User: The target is a FadR/GntR family transcriptional regulator from Bacillaceae.

Target sequence: MQIKENITKVNKQKLVDQVLTQLQGIIQSEKYKVGDKLPAESELMKLFNVGRSTIRESIRILVYSGLLEVRQGDGTYIRSTEHLLSEDPLQKKLQHVEGQELNELIQILDIELSGLAAQRRTENDLHKIKQQLDLRNQYLKEKKYDEYLKADIHFHVEICKAAHNSALTEMYDFVCKLLHQMFDTVLLDTKDYYKENTQVHQNLYMAIANQSVEDAKRWAKANVKLRNNLSF

Starting minibinder: SSDRLELILRRIRLAFKLWRLIKRNLRKAKRKLKRAPHGDGHRHERIKREIRVLKRLKKAVKKLAKRLVKRFEAELKKEEAQ

Backbone model:
């Protein structure tokens, strides 16, 4: 059993490293310029002969490093051709592990703050959370993706406030600043992601409204997991 | 480049500020636990859960800070070689 798990991990990391090297080279070549659109994930899967999780992990790393940006519902664009991500294998490995550590940090906070919010929210807190959820849904329907991202951030900030723990709220603010590029990278070019993501956010809101601590933690974990699959 | 180094430094400063904030609140929570009446088991468990969360956050941010420092050192060595 452990051999199977180890084999899968090693194979994925090698493929991600190979994709990163080739994508970075293409981005920094004469073929692409800042503002150009990369092929869709499905096309990249074909071009590199790798699975979706490998492509998503590679894009996440390049977005985190500032070379790419994802515009939700549209695609992935070249943000910078500068060498923010080192071609040195050591630098690439360090940036990948850094992203994993940052994701772990936000996961702890999102889950615990959502549980506390379900426990401690007032009616006023719930109203503010609902307001941001409704704006988030409206902006997605209107395809106003910058406003959608802003409403999504505010939705989670209002949940954090509803936990009524000023220290954890301040800690969350620092984490959001550390995750700035990743929040700017709310992906995707698929309708399936937006449908699932919308449902997860609705379920999280309902868990907080119903004051179900365990359900709020469950849906917060699902949201982080869904984000990790996209940012990967 | 100095832009890349400055970006990494800003993240290190943020991680360090977060680490100190967590440490301060962990000390406060430990003092709260000492002051809590022995007969109030619910309060004791609530504070113990808070302490566990803060310890997990402290460990996670310490790991992140170590990775950021390693990235800064590697970038500095790369720029010195150029």
């Amino acid at each position: 059993m452990q051999i199977k798990e180890n084999i899968t991990k090693v194979n994925k990391q090698k493929l991600v490293d190979q994709v990163l090297t080739q994508l970075q080279g293409i981005i920094q070549s004469e073929k692409y310029k800042v503002g150009d659109k990369l092929p869709a994930e499905s096309e990249l899967m074909k071009l590199f002969n790798v699975g979706r999780s490998t492509i998503r992990e590679s894009i996440r790393i390049l977005v985190y490093s500032g070379l790419l940006e994802v515009r939700q519902g549209d695609g992935t664009y070249i943000r910078s051709t500068e060498h923010l991500l080192s071609e040195d294998p050591l630098q690439k490995k360090l940036q990948h592990v850094e992203g994993q550590e940052l994701n772990e940090l936000i996961q702890i906070l999102d889950i615990e703050l959502s549980g506390l919010a379900a426990q401690r929210r007032t009616e006023n807190d719930l109203h503010k959370i609902k307001q941001q959820l409704d704006l988030r849904n409206q902006y997605l329907k209107e395809k106003k993706y910058d406003e959608y991202l802003k409403a999504d951030i505010h939705f989670h900030v209002e949940i954090c406030k509803a936990a009524h723990n000023s220290a954890l709220t301040e800690m969350y603010d620092f984490v959001c600043k550390l995750l700035h590029q990743m929040f700017d990278t709310v992906l995707l070019d698929t309708k399936d992601y937006y449908k699932e993501n919308t449902q997860v956010h609705q379920n999280l809101y309902m868990a907080i409204a119903n004051q179900s601590v365990e359900d709020a933690k469950r849906w917060a974990k699902a949201n982080v997991k869904l984000r990790n699959n996209l940012s990967f | 480049s100095s832009d890349r180094l400055e970006l990494i430094l800003r993240r290190i400063r943020l991680a360090f500020k977060l680490w100190r904030l967590i440490k301060r609140n962990l000390r406060k929570a430990k003092r709260k636990l000492k002051r809590a009446p022995h007969g109030d088991g619910h309060r004791h468990e609530r504070i113990k859960r808070e302490i566990r969360v803060l310890k997990r956050l402290k460990k996670a941010v310490k790991k992140l800070a170590k990775r950021l420092v390693k990235r800064f050192e590697a970038e500095l060595k790369k720029e010195e070689a150029q």

Reply: All structures and binding effects discussed here are computed predictions, not experimental measurements.

User: The first trial gives the binder lysine in place of Leu18, asparagine in place of Lys63 and glutamine in place of Arg71. Is that worth pursuing?

Reply: No, it is predicted to bind far worse than the start. Leu18, on the binder's first helix, rests against the target's Met171 and Phe174. On the second helix, Lys63 forms salt bridges with target Glu101 and Glu104, and Arg71 with Glu98. The variant cannot be placed reliably. Adding charge at a hydrophobic patch and removing it beside glutamates could both hurt.

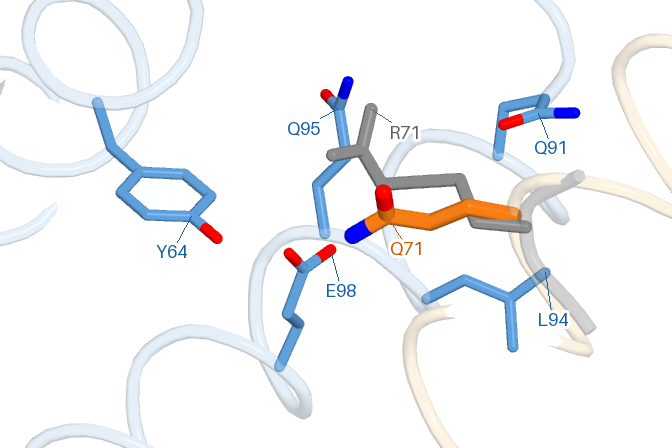
Glutamine (orange) in place of Arg71 (gray), laid onto the earlier pose near target Gln91, Gln95 and Glu98 (blue). Each close-up shows one of several predicted models, with close polar atoms joined by dashes; the text counts only contacts that most of the models share.

User: True or false: the starting binder holds less tightly with isoleucine in place of Arg11, leucine in place of Ile22 and tyrosine in place of Arg67.

Reply: True, far less tightly in the prediction. On the first helix, Arg11 hydrogen-bonds to target Tyr64 and pairs with Glu98, while Ile22 touches Met171. Arg67, on the second, lies against target Val97 and Glu98. Isoleucine cannot make arginine's polar links, but no dependable pose emerges and no mutation can be singled out.

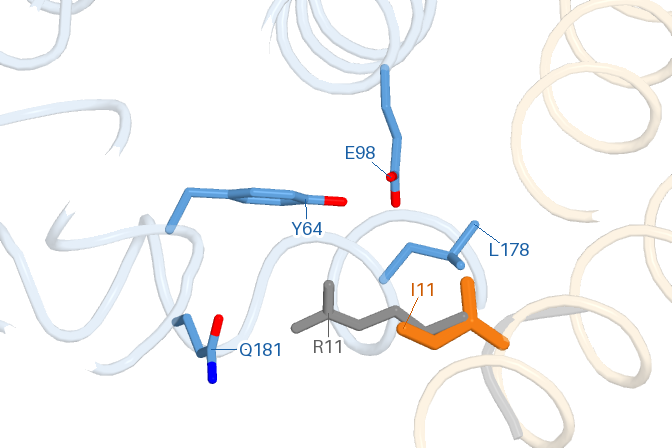
Isoleucine in place of Arg11, overlaid on the earlier pose near target Tyr64, Glu98 and Leu178.

User: Tag arginine in place of the binder's Lys63 as better, worse or tie.

Reply: Better in predicted binding, so this becomes the best design so far. Both side chains form salt bridges from the second helix to target Glu101 and Glu104, while binder Arg56 loses its bridge to Glu112. Arginine's broad guanidinium group may suit the neighbouring glutamates, though the contacts alone do not explain the gain.

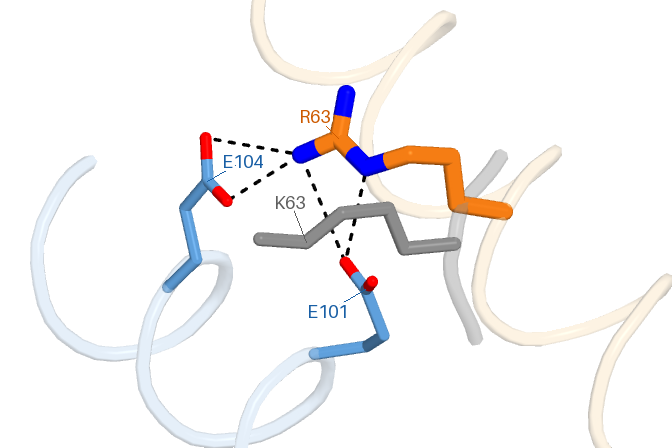
Arginine in place of Lys63, with target Glu101 and Glu104.

User: How is the bound state affected by aspartate in place of the binder's Ser1, glutamine in place of Ala15 and alanine in place of Ile22?

Reply: It is predicted to be greatly destabilised. Ser1, in a terminal loop, has no lasting target contact. On the first helix, Ala15 grazes target Leu178 and Ile22 meets Met171. The variant's placement is uncertain; glutamine might crowd the interface, or alanine might leave a gap.

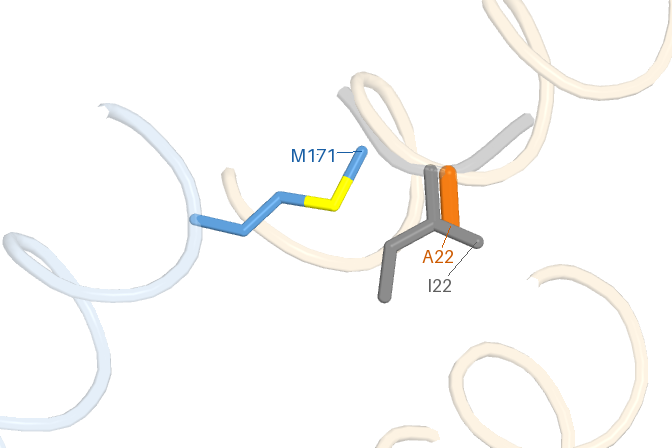
Alanine in place of Ile22, overlaid on the earlier pose beside target Met171.

User: Does methionine in place of the binder's Leu14 improve or worsen binding?

Reply: It worsens predicted binding. This first-helix leucine sits against target Phe174, Lys177 and Leu178, and methionine loses the Phe174 contact. A branched side chain may fit beside that ring better than a flexible, linear one.

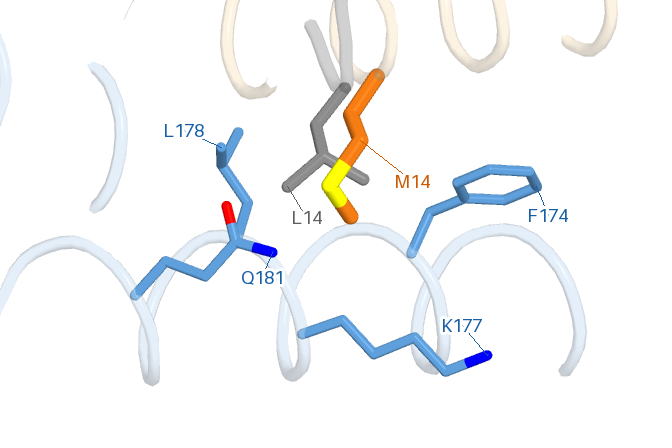
Methionine in place of Leu14, with target Phe174, Lys177 and Leu178.

User: Would the binder do less well with phenylalanine in place of both Leu18 and Leu21, and lysine in place of Arg67?

Reply: Yes, it is expected to bind far less well. The first-helix rings keep the leucines' contacts around target Met171 and Phe174, with Phe18 also reaching Val175 and Phe21 reaching Ala167. Lys67 trades contact with target Glu98 for a salt bridge to Glu101. Extra contacts need not mean a better fit, and the rings may be too bulky.

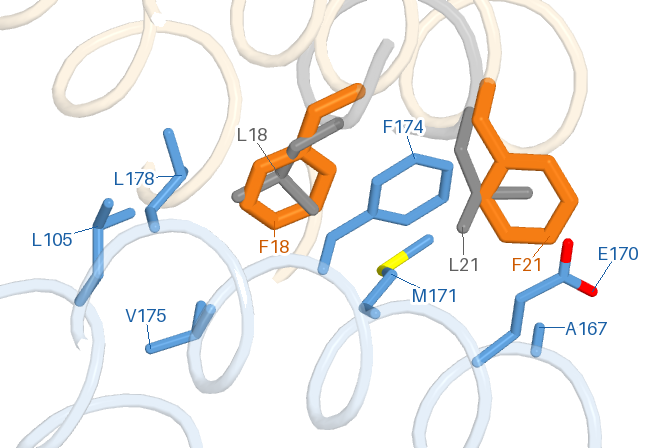
Phenylalanines in place of Leu18 and Leu21, with target Ala167, Met171, Phe174 and Val175.

User: Is leucine in place of the binder's Lys70 worth pursuing?

Reply: Yes, it is predicted to bind better, and it joins Arg63 in the best design so far. The second-helix lysine lies against target Leu94, which the new leucine only brushes. An uncharged, helix-favouring residue may suit this spot, but the contacts offer no clear explanation.

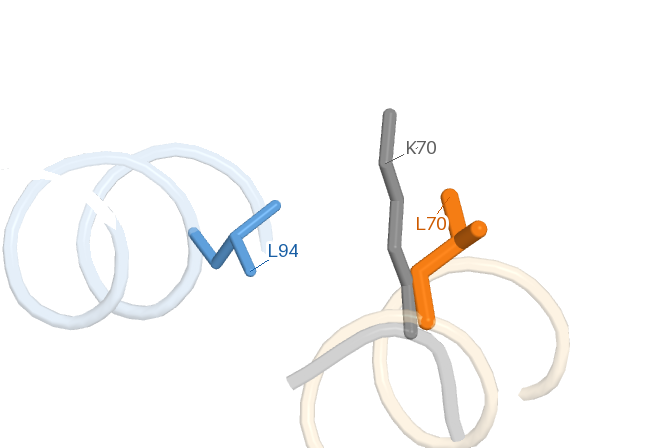
Leucine in place of Lys70, with target Leu94.

User: True or false: phenylalanine in place of the binder's Leu21, with no other mutation, weakens binding.

Reply: True, computed binding is much weaker. Leu21 fits against target Glu170, Met171 and Phe174, whereas the variant has no trustworthy pose. This suggests that a rigid ring is a poor fit at this first-helix position.

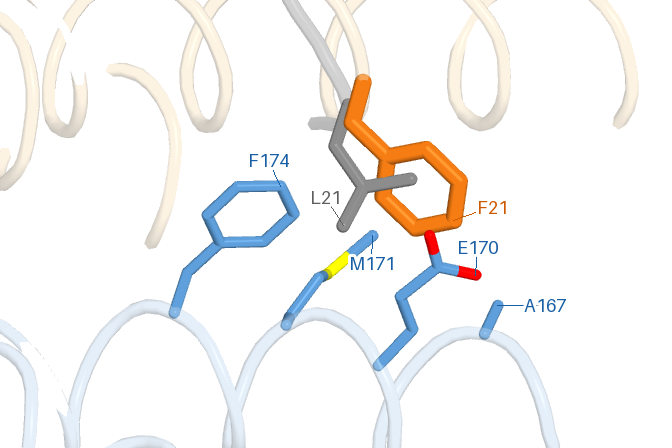
Phenylalanine in place of Leu21, with target Glu170, Met171 and Phe174.

User: With Leu70 now in the binder, tag methionine in place of Leu14: better, worse or tie?

Reply: Worse, by a large predicted margin. Methionine again loses target Phe174. Elsewhere, binder Leu7 leaves target Leu84, and Arg71 settles against target Glu98 as Arg67 loses it. The repeat supports the idea that leucine's shape matters here.

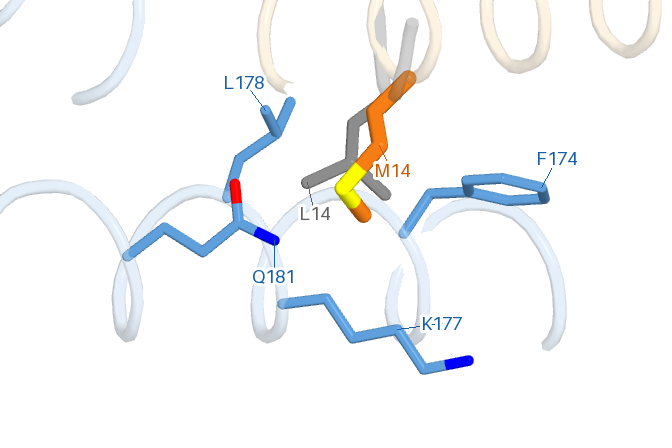
Methionine in place of Leu14, beside target Phe174, Lys177 and Leu178.

User: How would you characterise the impact of arginine in place of the binder's Asn25 on the bound state?

Reply: The modelled bound state is strongly destabilised. Asn25, on the first helix, touches target Met171. Arginine keeps that contact, reaches Ala167 and forms a salt bridge with Glu170, but binder Arg71 loses its backbone hydrogen bond to target Gln91. The new bridge may come at the expense of the fit elsewhere.

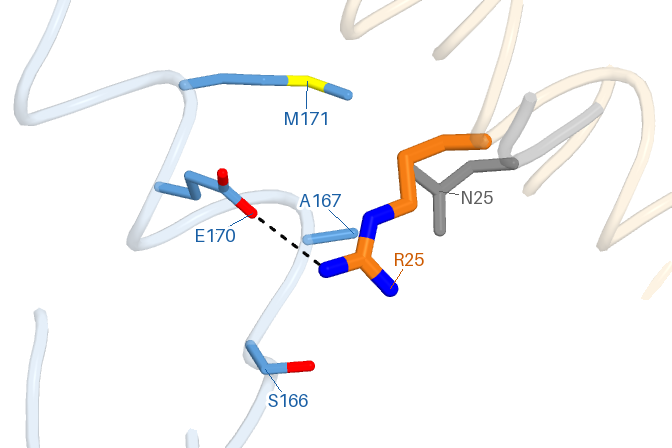
Arginine in place of Asn25, with target Ala167, Glu170 and Met171.

User: Can you tell me whether phenylalanine in place of the binder's Leu14 improves or worsens binding?

Reply: It sharply worsens predicted binding. Leucine's fit against target Phe174, Lys177 and Leu178 gives way to an uncertain pose. Since methionine also falls short, hydrophobicity alone seems insufficient here.

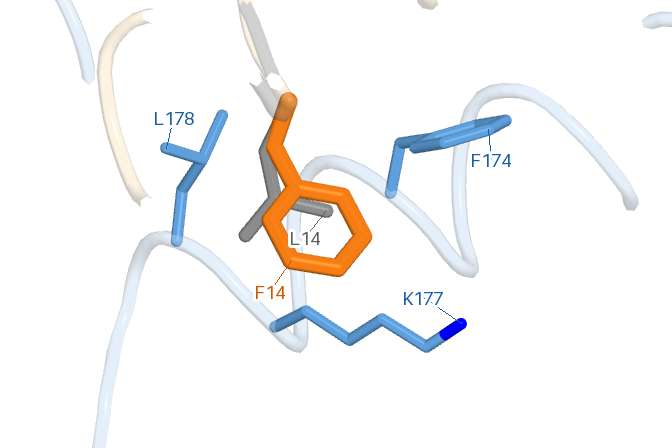
Phenylalanine in place of Leu14, overlaid on the earlier pose near target Phe174, Lys177 and Leu178.

User: Would binding suffer with isoleucine in place of the binder's Val53, methionine in place of Arg56 and proline in place of Arg71?

Reply: Yes, severely, according to the prediction. Along the second helix, Val53 meets target Glu112, Arg56 meets Ile108, and Arg71 links to Gln91 and Glu98. No convincing complex emerges. Proline removes a charge and can kink a helix, making it a suspect, though the other mutations may contribute.

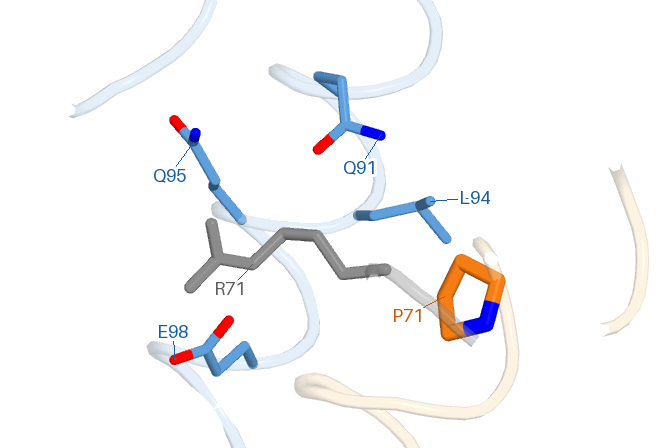
Proline in place of Arg71, overlaid on the earlier pose near target Gln91, Leu94, Gln95 and Glu98.

User: Is valine in place of the binder's Arg56 worth pursuing?

Reply: No, it is expected to bind far worse. Valine still touches target Ile108, so the local contact does not explain this. Farther off, binder Leu7 loses target Leu84, and Arg71 replaces Arg67 against target Glu98. Valine's lower helix propensity might unsettle the second helix.

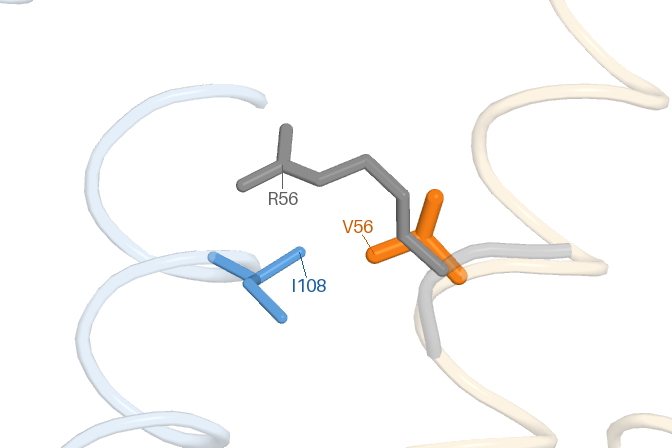
Valine in place of Arg56, with target Ile108.

User: True or false: aspartate in place of the binder's Leu21 makes it bind less tightly.

Reply: True, predicted binding is far weaker. The variant finds no reliable placement. A short, charged side chain probably covers target Met171 and Phe174 poorly compared with leucine, and may repel Glu170. Together with phenylalanine's result, this suggests that both shape and hydrophobicity matter.

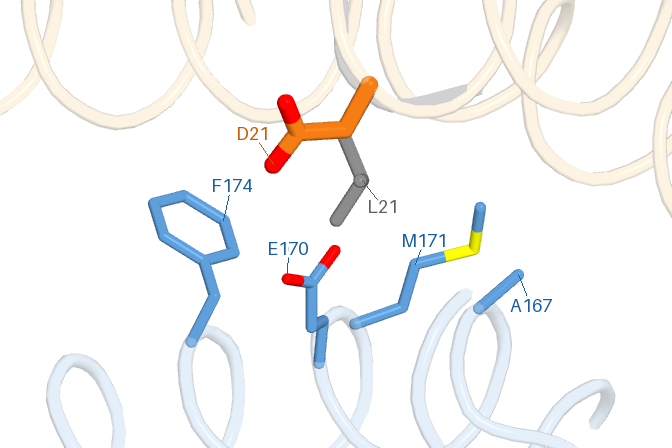
Aspartate in place of Leu21, with target Glu170, Met171 and Phe174.

User: Better, worse or tie: leucine in place of the binder's Asn25, serine in place of Leu54 and glycine in place of Ala60?

Reply: Worse, with a steep fall in computed binding. Asn25 and Leu54 meet target Met171 from different helices, and Ala60 rests on Leu105. The new pose is unresolved. Serine and glycine remove hydrophobic surface and may loosen the second helix, but the individual effects cannot be separated.

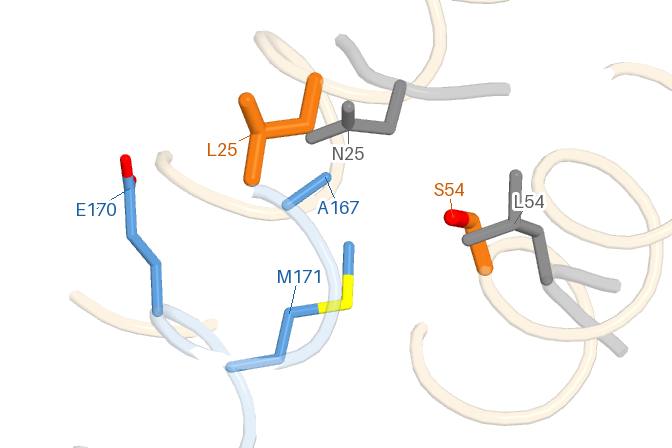
Leucine in place of Asn25 and serine in place of Leu54, with target Ala167, Glu170 and Met171.

User: What happens to the bound state with tryptophan in place of the binder's Arg11, histidine in place of Arg49 and leucine in place of Arg67?

Reply: It is predicted to be stabilised, and all three mutations enter the best design so far. Trp11 gives up arginine's links to target Glu98 and Leu178 to lie against Gln181 and Met182. On the second helix, His49 hydrogen-bonds to target Glu112, where arginine had no steady partner, and Leu67 keeps the contacts with Val97 and Glu98.

Binder Leu57 also gains target Leu105, and Leu68 gains Met182, while contacts with target Leu84 and Lys177 and the backbone hydrogen bond to Gln91 disappear. Better hydrophobic packing and histidine's bond may both help, but no mutation earns the credit alone.

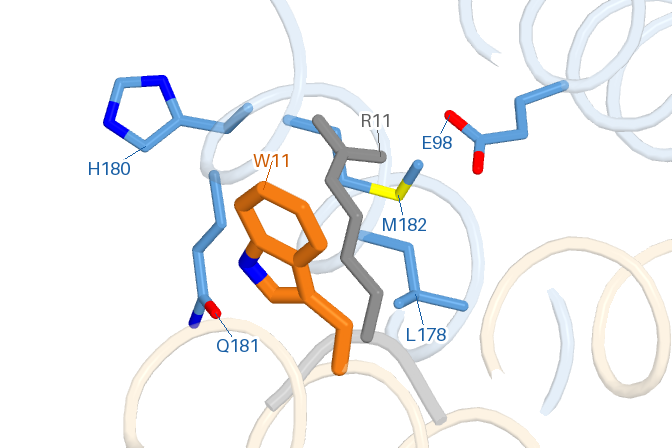
Tryptophan in place of Arg11, with target Glu98, Leu178, Gln181 and Met182.

User: Does glutamine in place of the binder's Arg71, by itself, improve or worsen binding?

Reply: It greatly worsens modelled binding. Arg71 hydrogen-bonds to target Gln91 and forms a salt bridge with Glu98. The shorter, neutral glutamine only skims these residues, and the binder shifts, suggesting that arginine anchors this end of the second helix.

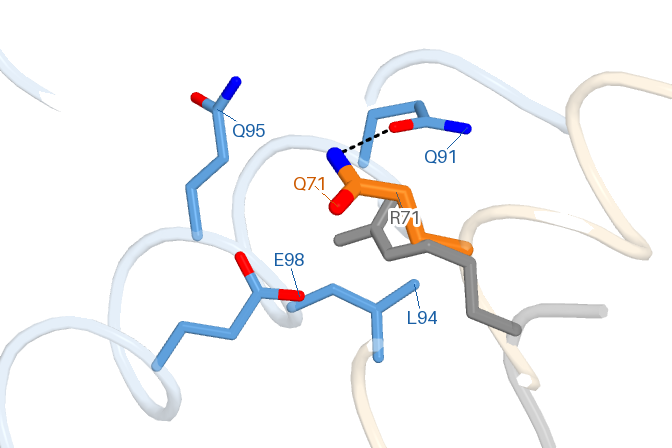
Glutamine in place of Arg71, with target Gln91, Leu94, Gln95 and Glu98.

User: Would the binder with leucine in place of Trp11 bind less well than the best design so far?

Reply: Yes, far less well in the prediction. Leucine still meets target Gln181 and Met182, and binder Leu14 regains Lys177. However, binder Leu64 loses target Leu102, and Leu68 loses Met182. The large ring on the first helix may therefore support the second helix's packing too.

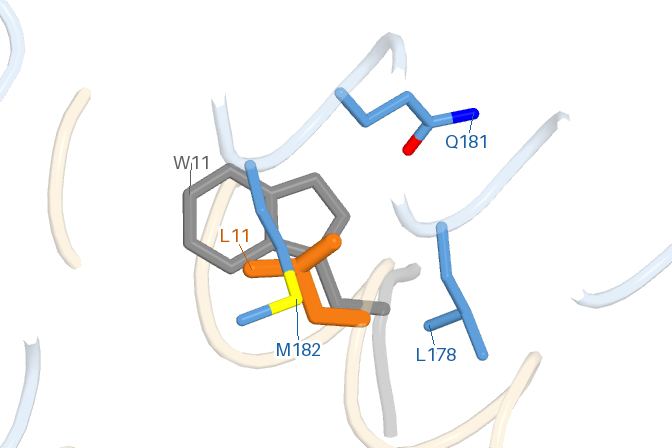
Leucine in place of Trp11, with target Leu178, Gln181 and Met182.

User: Which design is best overall?

Reply: The one carrying Trp11, His49, Arg63, Leu67 and Leu70. It is predicted to bind far better than the start, with a confidently modelled interface.

Final sequence: SSDRLELILRWIRLAFKLWRLIKRNLRKAKRKLKRAPHGDGHRHERIKHEIRVLKRLKKAVKRLAKLLVLRFEAELKKEEAQ

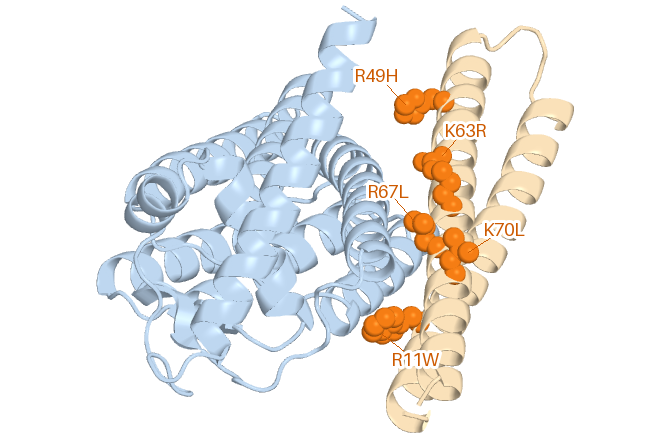
The whole final complex, with the target pale blue, the binder pale orange and the side chains that differ from the start as orange spheres.

User: What does this target want from a binder?

Reply: The predictions favour aliphatic side chains around the target's Met171 and Phe174. Leucine is best supported at binder positions 14 and 21, while Leu18, Ile22 and Leu54 share the patch but are changed only in combination. Binder Leu57, Ala60 and Leu64 extend the packing toward target Leu102, Leu105 and Ile108. At binder position 11, tryptophan is favoured over leucine beside target Gln181 and Met182.

The target's glutamates favour polar partners: binder Arg71 for Glu98, Arg63 for Glu101 and Glu104, and possibly His49 for Glu112. Leucine suits binder position 70, and appears compatible at 67.

The predictions disfavour methionine or phenylalanine at binder position 14, phenylalanine or aspartate at 21, arginine at 25, valine at 56 and glutamine at 71. Preserving the fit of both helices appears to matter more than adding a local contact.